# Editing a minibinder against a rhodanese-like domain

The target is a rhodanese-like domain-containing protein from Actinomycetota. Its binding site spans an exposed strand, two neighbouring helices and the loops around them. The effects described here, structures and outcomes alike, come from structure prediction and may not reflect real binding.

Target sequence: MALTEGRDIQVLDCRDPQEWAAGHIDGSVHCYVPDIRDGFPDEIDRTEPVWVVCRTGNRASIAAGILEGLGVDIVVVSKGGVPDLVS

Starting binder, 90 residues: SRVRFLDEGGLEALRYRFFRAVGRRPDLRELVLELARQFSEEELRNAFRVAERYFGRGDVPRITEEDLRAFDILSRLAESPEVAEAIRNQ

Co-folded model of the target and the binder:
């Protein structure tokens, strides 16, 4: 709910493709960590904040470092991971 | 820094700061080698090399599945009470 309210909130889901296919936050953009450097999603506007999520946060911390190096202005690492209840 | 954490005292922030510390400080790598017994020296040195690539030099190299395994090792070390205590005193 809050992820879609009123503003362009960009959520990058950096989990592997199997996890993504099993369920993900509506409206999130998928890019598995190894693919971020060379396959960065065109949907992501680097001048706007990017929220990074994964299942447990480890991969999100790695992804945040990569995104910072790619020139994303603001990277926000969420607490925890993608909720198990998200479809 | 342009990286922000919703929980600055949380596990995500701890892991990120640990990755950067070992990626930037050879002295911390040597300390971890002395304390961490659950991984071989080869595994640890490879994990440190990965951390240096992504957090120490400012380049953004291509990450691989093997690099992700190195970060799993580093994450487990960041959560180790003995290692965490030693690094906190630095």

Each round edits the best binder so far, called the parent sequence. Edited residues always belong to the binder.

## Phe5Tyr and Glu12Lys

Q: Phe5, on the binder's first strand, rests against target Val77. Glu12, in the first helix, contacts target Gly57, Val77 and Lys79 and hydrogen-bonds with Ser61 and Gly80. How do Phe5Tyr and Glu12Lys change binding?

A: They sharply erode predicted binding, leaving no reliable placement. A lysine beside target Lys79 may be repelled, though either edit could be responsible.

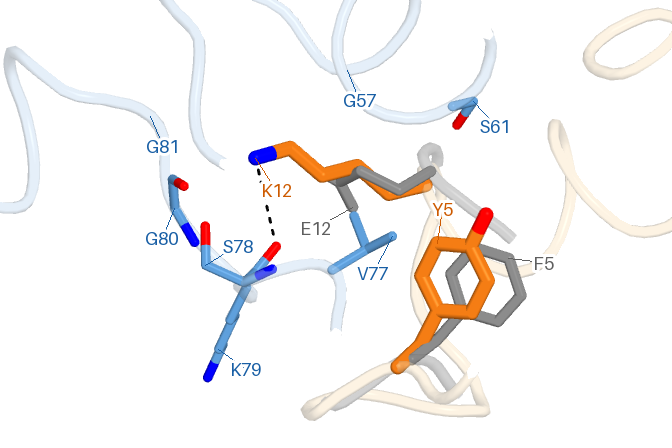
Glu12Lys and Phe5Tyr near target Ser61, Val77 and Lys79, with old side chains gray, new ones orange and target residues blue. In every panel, a dashed line is a polar contact in that particular model; the description keeps to bonds found in a majority of the models.

## Val3His

Q: Val3, on the same strand, nestles against target Ala64 and Glu68. Would skipping Val3His mean missing a better binder?

A: No, predicted binding declines, and the binder's position becomes uncertain. Histidine is probably too bulky or polar for this spot.

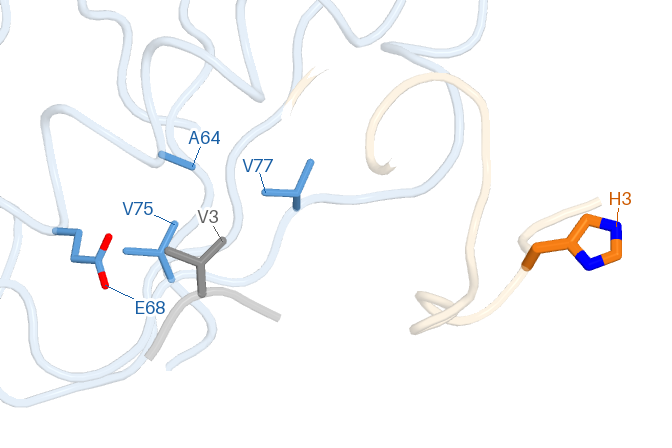
Val3His overlaid on the parent's pose, near target Ala64 and Glu68.

## Glu65Lys

Q: Glu65, in the fourth helix, touches and hydrogen-bonds to target Tyr32. How would Glu65Lys change engagement?

A: It weakens modelled engagement, and no dependable arrangement emerges. A carboxylate can accept a hydrogen bond from tyrosine's hydroxyl, and lysine's charged amine cannot, which may explain the drop.

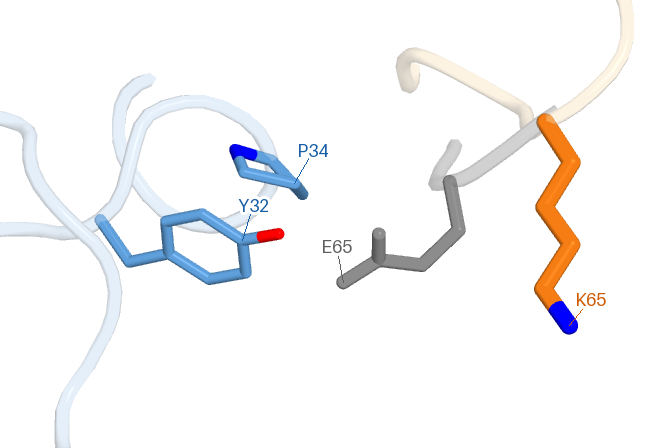
Glu65Lys beside target Tyr32 and Pro34.

## Asp7Glu and Arg62Val

Q: These loop residues form salt bridges, Asp7 with target Lys79 and Arg62 with target Asp38. Are Asp7Glu and Arg62Val a help, a hindrance or neither?

A: Neither, by prediction, so the parent sequence stays. Glu7 preserves the bridge, while Val62 gives up its own and leans on target Arg37. Binder Arg20 also pairs with target Glu68, so gains and losses may cancel.

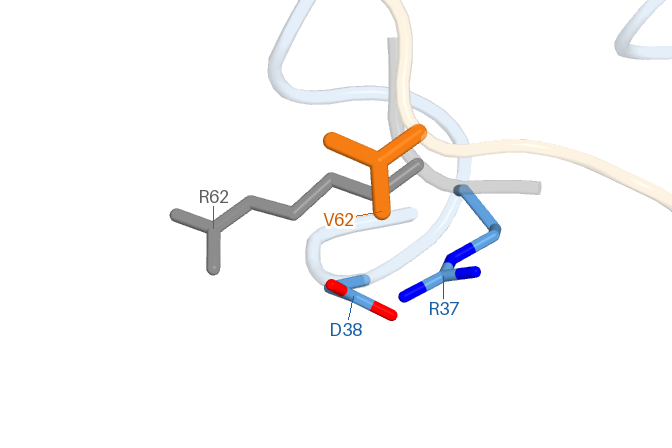
Arg62Val beside target Arg37 and Asp38.

## Arg4Val, Phe5Lys, Leu68Met and Ser75Asp

Q: Arg4 touches target Ile74 and pairs its backbone with Val75 and Val77. Phe5 meets target Val77, Leu68 covers target Val33 and Pro34, and Ser75 grazes target Asn58. What do Arg4Val, Phe5Lys, Leu68Met and Ser75Asp do to binding?

A: Predicted binding falls steeply, with no trustworthy complex. Putting a charge against the hydrophobic target Val77 is one possible cause among several.

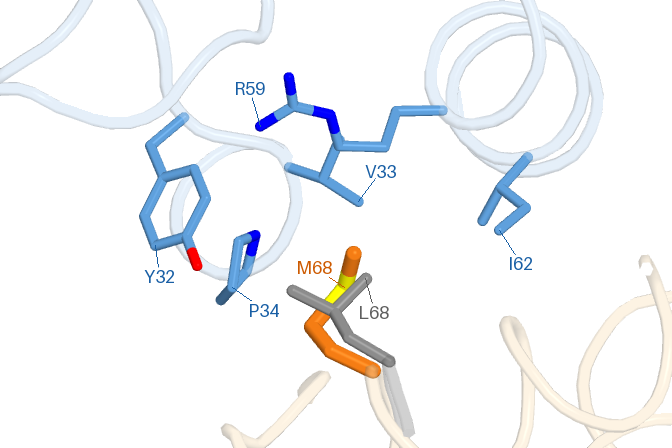
Leu68Met near target Tyr32, Val33 and Pro34.

## Tyr16Gln and Glu65Trp

Q: Tyr16 lies against target Ser61 and hydrogen-bonds to Glu68, while Glu65 bonds to target Tyr32. Would passing over Tyr16Gln with Glu65Trp cost us a better binder?

A: No, expected binding is far worse and the docking is unresolved. Losing the ring on one side, the carboxylate on the other, or both could account for it.

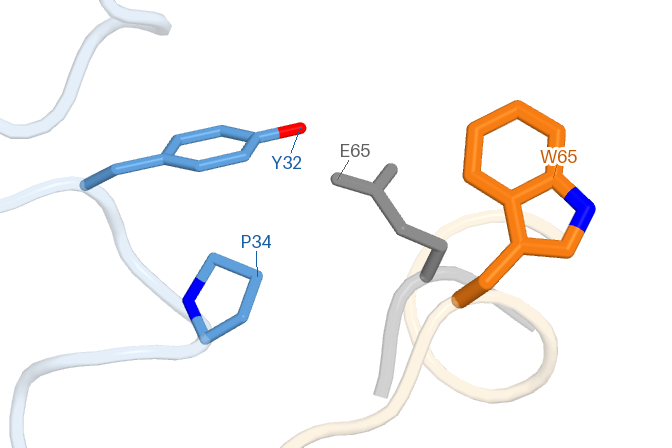
Glu65Trp overlaid on the parent's pose, near target Tyr32 and Pro34.

## Leu6Glu and Gly23Pro

Q: Leu6, just past the strand, touches target Trp51 and Ser78 and pairs its backbone with Val77. Gly23, in the first helix, has no lasting target contact. How would Leu6Glu and Gly23Pro affect engagement?

A: They strengthen predicted engagement, and both enter the parent sequence. Glu6 retains leucine's contacts, reaches target Lys79 and hydrogen-bonds to its backbone. An acid plausibly suits that positive neighbourhood. Pro23 stays off the interface but might stiffen the binder, so the credit cannot be divided.

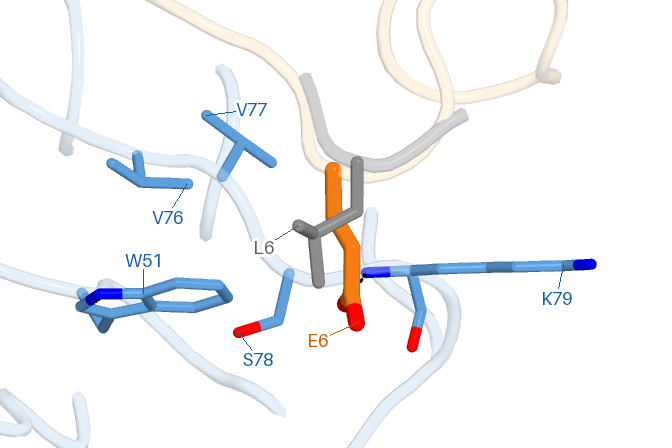
Leu6Glu among target Trp51, Val77, Ser78 and Lys79.

## Arg15Tyr

Q: In this parent sequence, first-helix Arg15 only brushes target Thr56, Gly57 and Asn58. What is the verdict on Arg15Tyr?

A: A help, in the model, and it is carried forward. Tyr15 settles against target Gly57 and Asn58. Glycine leaves the backbone exposed, and a flat ring probably covers it better than a flexible arginine does.

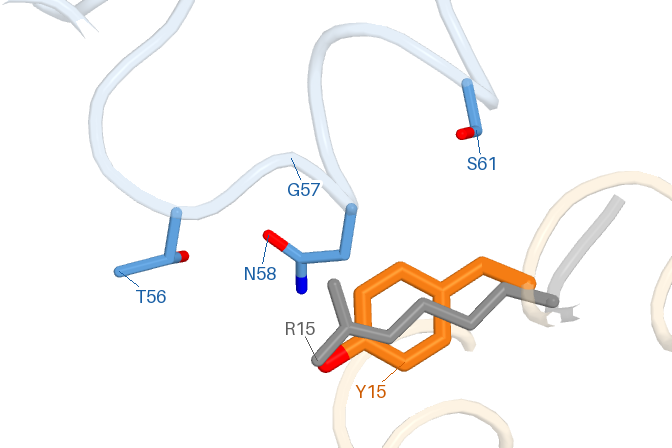
Arg15Tyr beside target Thr56, Gly57 and Asn58.

## Phe5Ser, Arg20Leu, Arg62Pro and Glu65Asp

Q: Phe5 contacts target Val77, Arg20 now bridges to target Glu68, Arg62 skims the helix around target Asp35, and Glu65 bonds to target Tyr32. How do Phe5Ser, Arg20Leu, Arg62Pro and Glu65Asp alter binding?

A: They badly erode predicted binding, and the binder finds no convincing position. Removing both a ring and a salt bridge could be costly, but no edit is isolated.

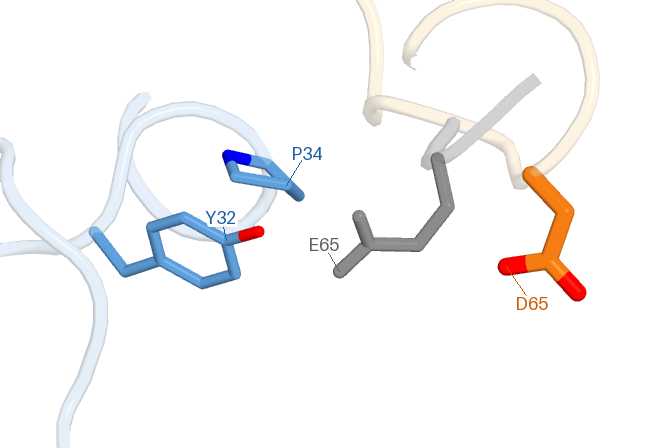
Glu65Asp overlaid on the parent's pose, near target Tyr32 and Pro34.

## Arg4Asn, Glu12Leu, Phe19Met and Glu65Gln

Q: Arg4 lines the target strand, Glu12 bonds with target Ser61 and Gly80, Phe19 covers target Ser61 and Ile62, and Glu65 holds target Tyr32. Would dropping Arg4Asn, Glu12Leu, Phe19Met and Glu65Gln forfeit a better binder?

A: No, computed binding declines greatly, without a credible complex. Leucine cannot reproduce glutamate's side-chain hydrogen bonding, though the other edits may contribute.

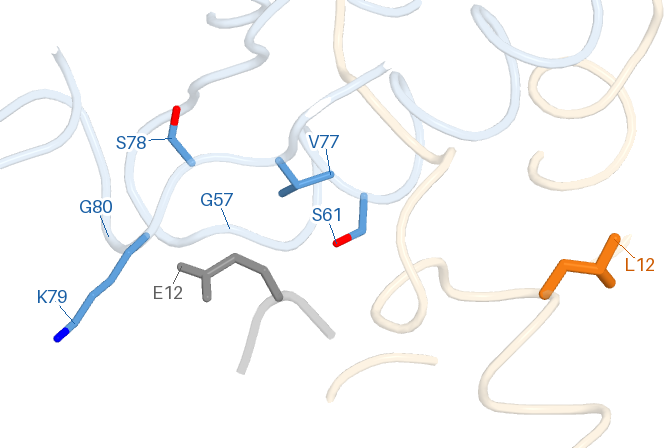
Glu12Leu overlaid on the parent's pose, near target Ser61, Lys79 and Gly80.

## Phe19Tyr, Val60Arg, Glu65Asp and Arg76Ala

Q: Phe19 rests on target Ser61 and Ile62. Loop residue Val60 touches target Arg37, Ile66, Gly69 and Leu70, with a backbone hydrogen bond to Arg37. Glu65 bonds to target Tyr32, and Arg76 has no steady partner. How would Phe19Tyr, Val60Arg, Glu65Asp and Arg76Ala change engagement?

A: They strengthen modelled engagement, and all four join the parent sequence. Tyr19 keeps the ring contacts, Asp65 keeps the hydrogen bond, and Ala76 stays clear. Arg60 retains its backbone bond but trades valine's packing for a hydrogen bond to the backbone of target Gly65. Binder Ser1 also gains bonds to the backbone of target Glu68 and Val72.

These additions may explain the gain, though no single edit can claim it. Glu65Asp also appeared in a set that fared badly, showing how little a group's result says about each member.

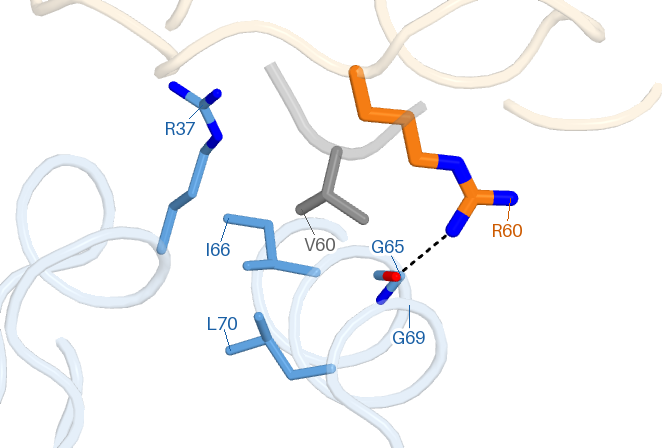
Val60Arg near target Arg37, Gly65, Ile66 and Leu70.

## Asp7Tyr

Q: Asp7 still forms its salt bridge with target Lys79. Does Asp7Tyr help, hinder or do neither?

A: It is a major predicted hindrance, leaving the binder's placement in doubt. Tyrosine is bulky and uncharged, so the lysine presumably loses its partner.

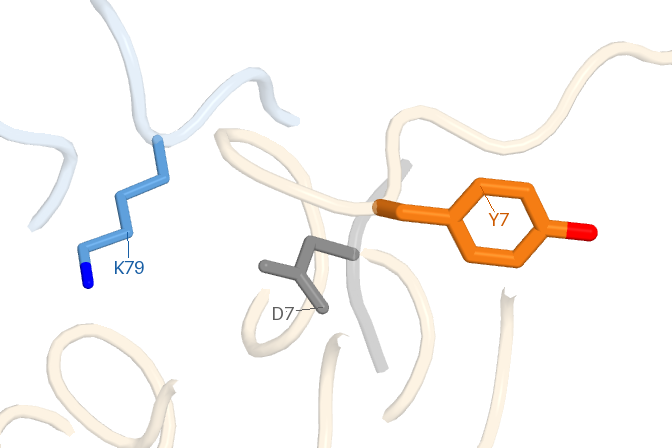
Asp7Tyr beside target Lys79.

## Glu6Ala and Asp7Thr

Q: Both acids meet target Lys79, and Glu6 also touches target Trp51 and Ser78. What happens to binding with Glu6Ala and Asp7Thr?

A: Expected binding drops sharply, and no reliable complex forms. Stripping both negative charges from this loop is the likely cause.

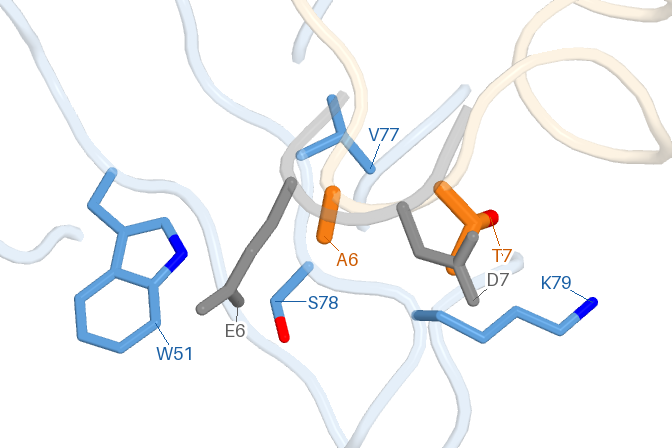
Glu6Ala and Asp7Thr near target Trp51, Ser78 and Lys79.

## Asp7Gln

Q: Asp7Gln puts a neutral amide in place of the acid paired with target Lys79. Would leaving it out mean missing a better binder?

A: No, predicted binding is far worse. Gln7 makes no sustained target contact, and binder Tyr19 loses touch with target Ser61. Similarly sized glutamate kept the bridge earlier, so charge appears to be what matters.

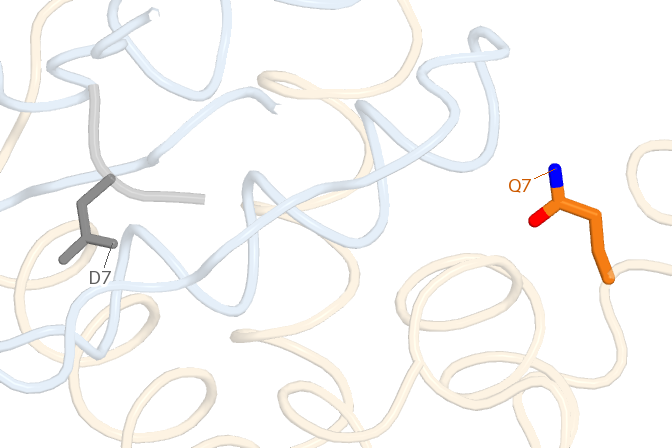
Asp7Gln with the parent overlaid on the variant's pose, and no target residue near enough to draw.

## Glu6Ser and Arg60Glu

Q: Glu6 touches target Trp51, Ser78 and Lys79, while Arg60 hydrogen-bonds with target Arg37 and Gly65. How would Glu6Ser and Arg60Glu affect engagement?

A: They greatly weaken computed engagement. Ser6 keeps its hydrogen bonds and the target Trp51 contact, but no longer lies against Ser78 or Lys79. Glu60 loses the bond to target Gly65, probably because a carboxylate cannot donate to a backbone carbonyl. Binder Leu68 also slips off target Val33. Either edit could drive the loss.

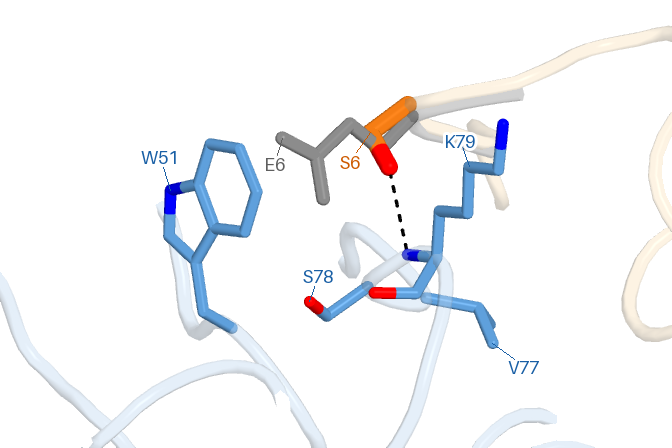
Glu6Ser near target Trp51, Val77, Ser78 and Lys79.

## Arg2Phe, Arg4Glu, Tyr19Arg and Arg62Lys

Q: Arg2 and Arg4 pair with the target strand through their backbones, and Tyr19 covers target Ser61 and Ile62. Arg62 now bonds to target Pro34 and bridges to Asp35. What is the verdict on Arg2Phe, Arg4Glu, Tyr19Arg and Arg62Lys?

A: A severe hindrance by prediction, with no settled binding mode. Replacing a ring with a charge against target Ile62 may hurt, but the cause remains open.

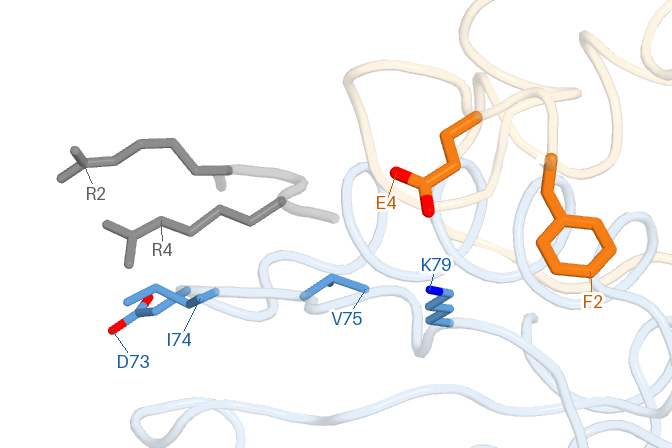
Arg2Phe and Arg4Glu overlaid on the parent's pose, near target Asp73, Ile74 and Val75.

## Arg4Met

Q: Arg4 touches target Ile74 and shares backbone hydrogen bonds with Val75 and Val77. How does Arg4Met change binding?

A: It leaves predicted binding about as is, and is not adopted. Met4 loses the side-chain contact but keeps the strand pairing, suggesting that the backbone does most of the work here.

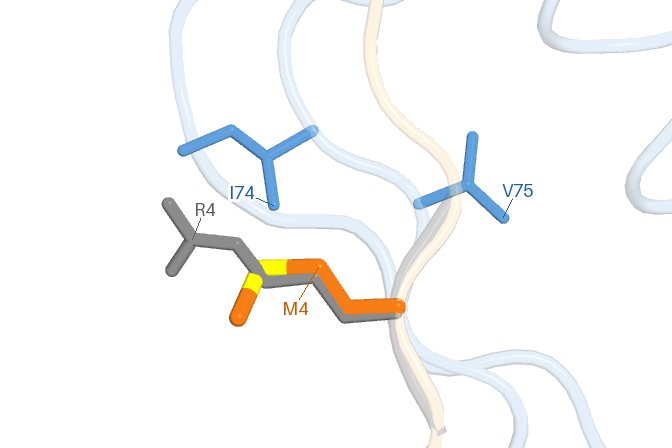
Arg4Met beside target Ile74 and Val75.

## The resulting design

The best design carries Leu6Glu, Arg15Tyr, Phe19Tyr, Gly23Pro, Val60Arg, Glu65Asp and Arg76Ala. Its predicted binding is far better than the starting binder's, and its interface is modelled with confidence.

Final sequence: SRVRFEDEGGLEALYYRFYRAVPRRPDLRELVLELARQFSEEELRNAFRVAERYFGRGDRPRITDEDLRAFDILSALAESPEVAEAIRNQ

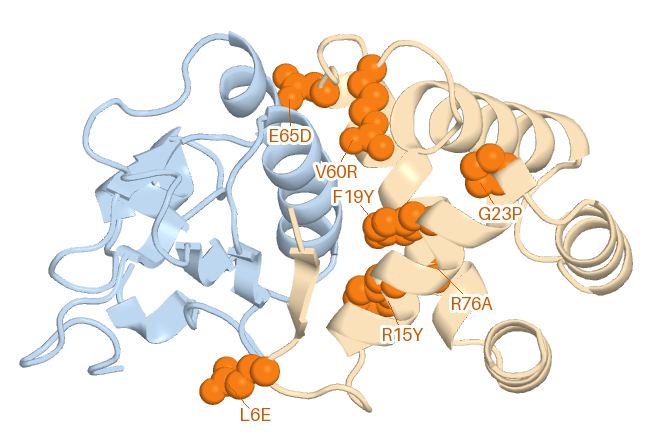
The final complex, with the target pale blue, the binder pale orange and side chains changed from the start as orange spheres.

## What this target wants

The predictions favor a binder strand paired with target Asp73 through Val77, with a compact valine at binder position 3 and some side-chain freedom at 4. Phe5 is worth keeping, although it is only ever replaced alongside other edits.

Around target Lys79, they favor acids. The evidence is clearest at binder position 7, with Glu6 and Glu12 supported by grouped edits.

Along the target helix starting at Asn58, they favor aromatic rings at binder positions 15, 16 and 19, most directly Tyr15. Binder Arg20 pairs with target Glu68, and Arg60 reaches the backbone of target Gly65. On the other helix, binder Ile63 and Leu68 cover target Val33 and Pro34, while an acid at binder position 65 suits target Tyr32.

The changes to avoid, by these predictions, are a neutral residue at binder position 7, histidine at 3 and lysine at 65, along with combinations that remove several established contacts at once.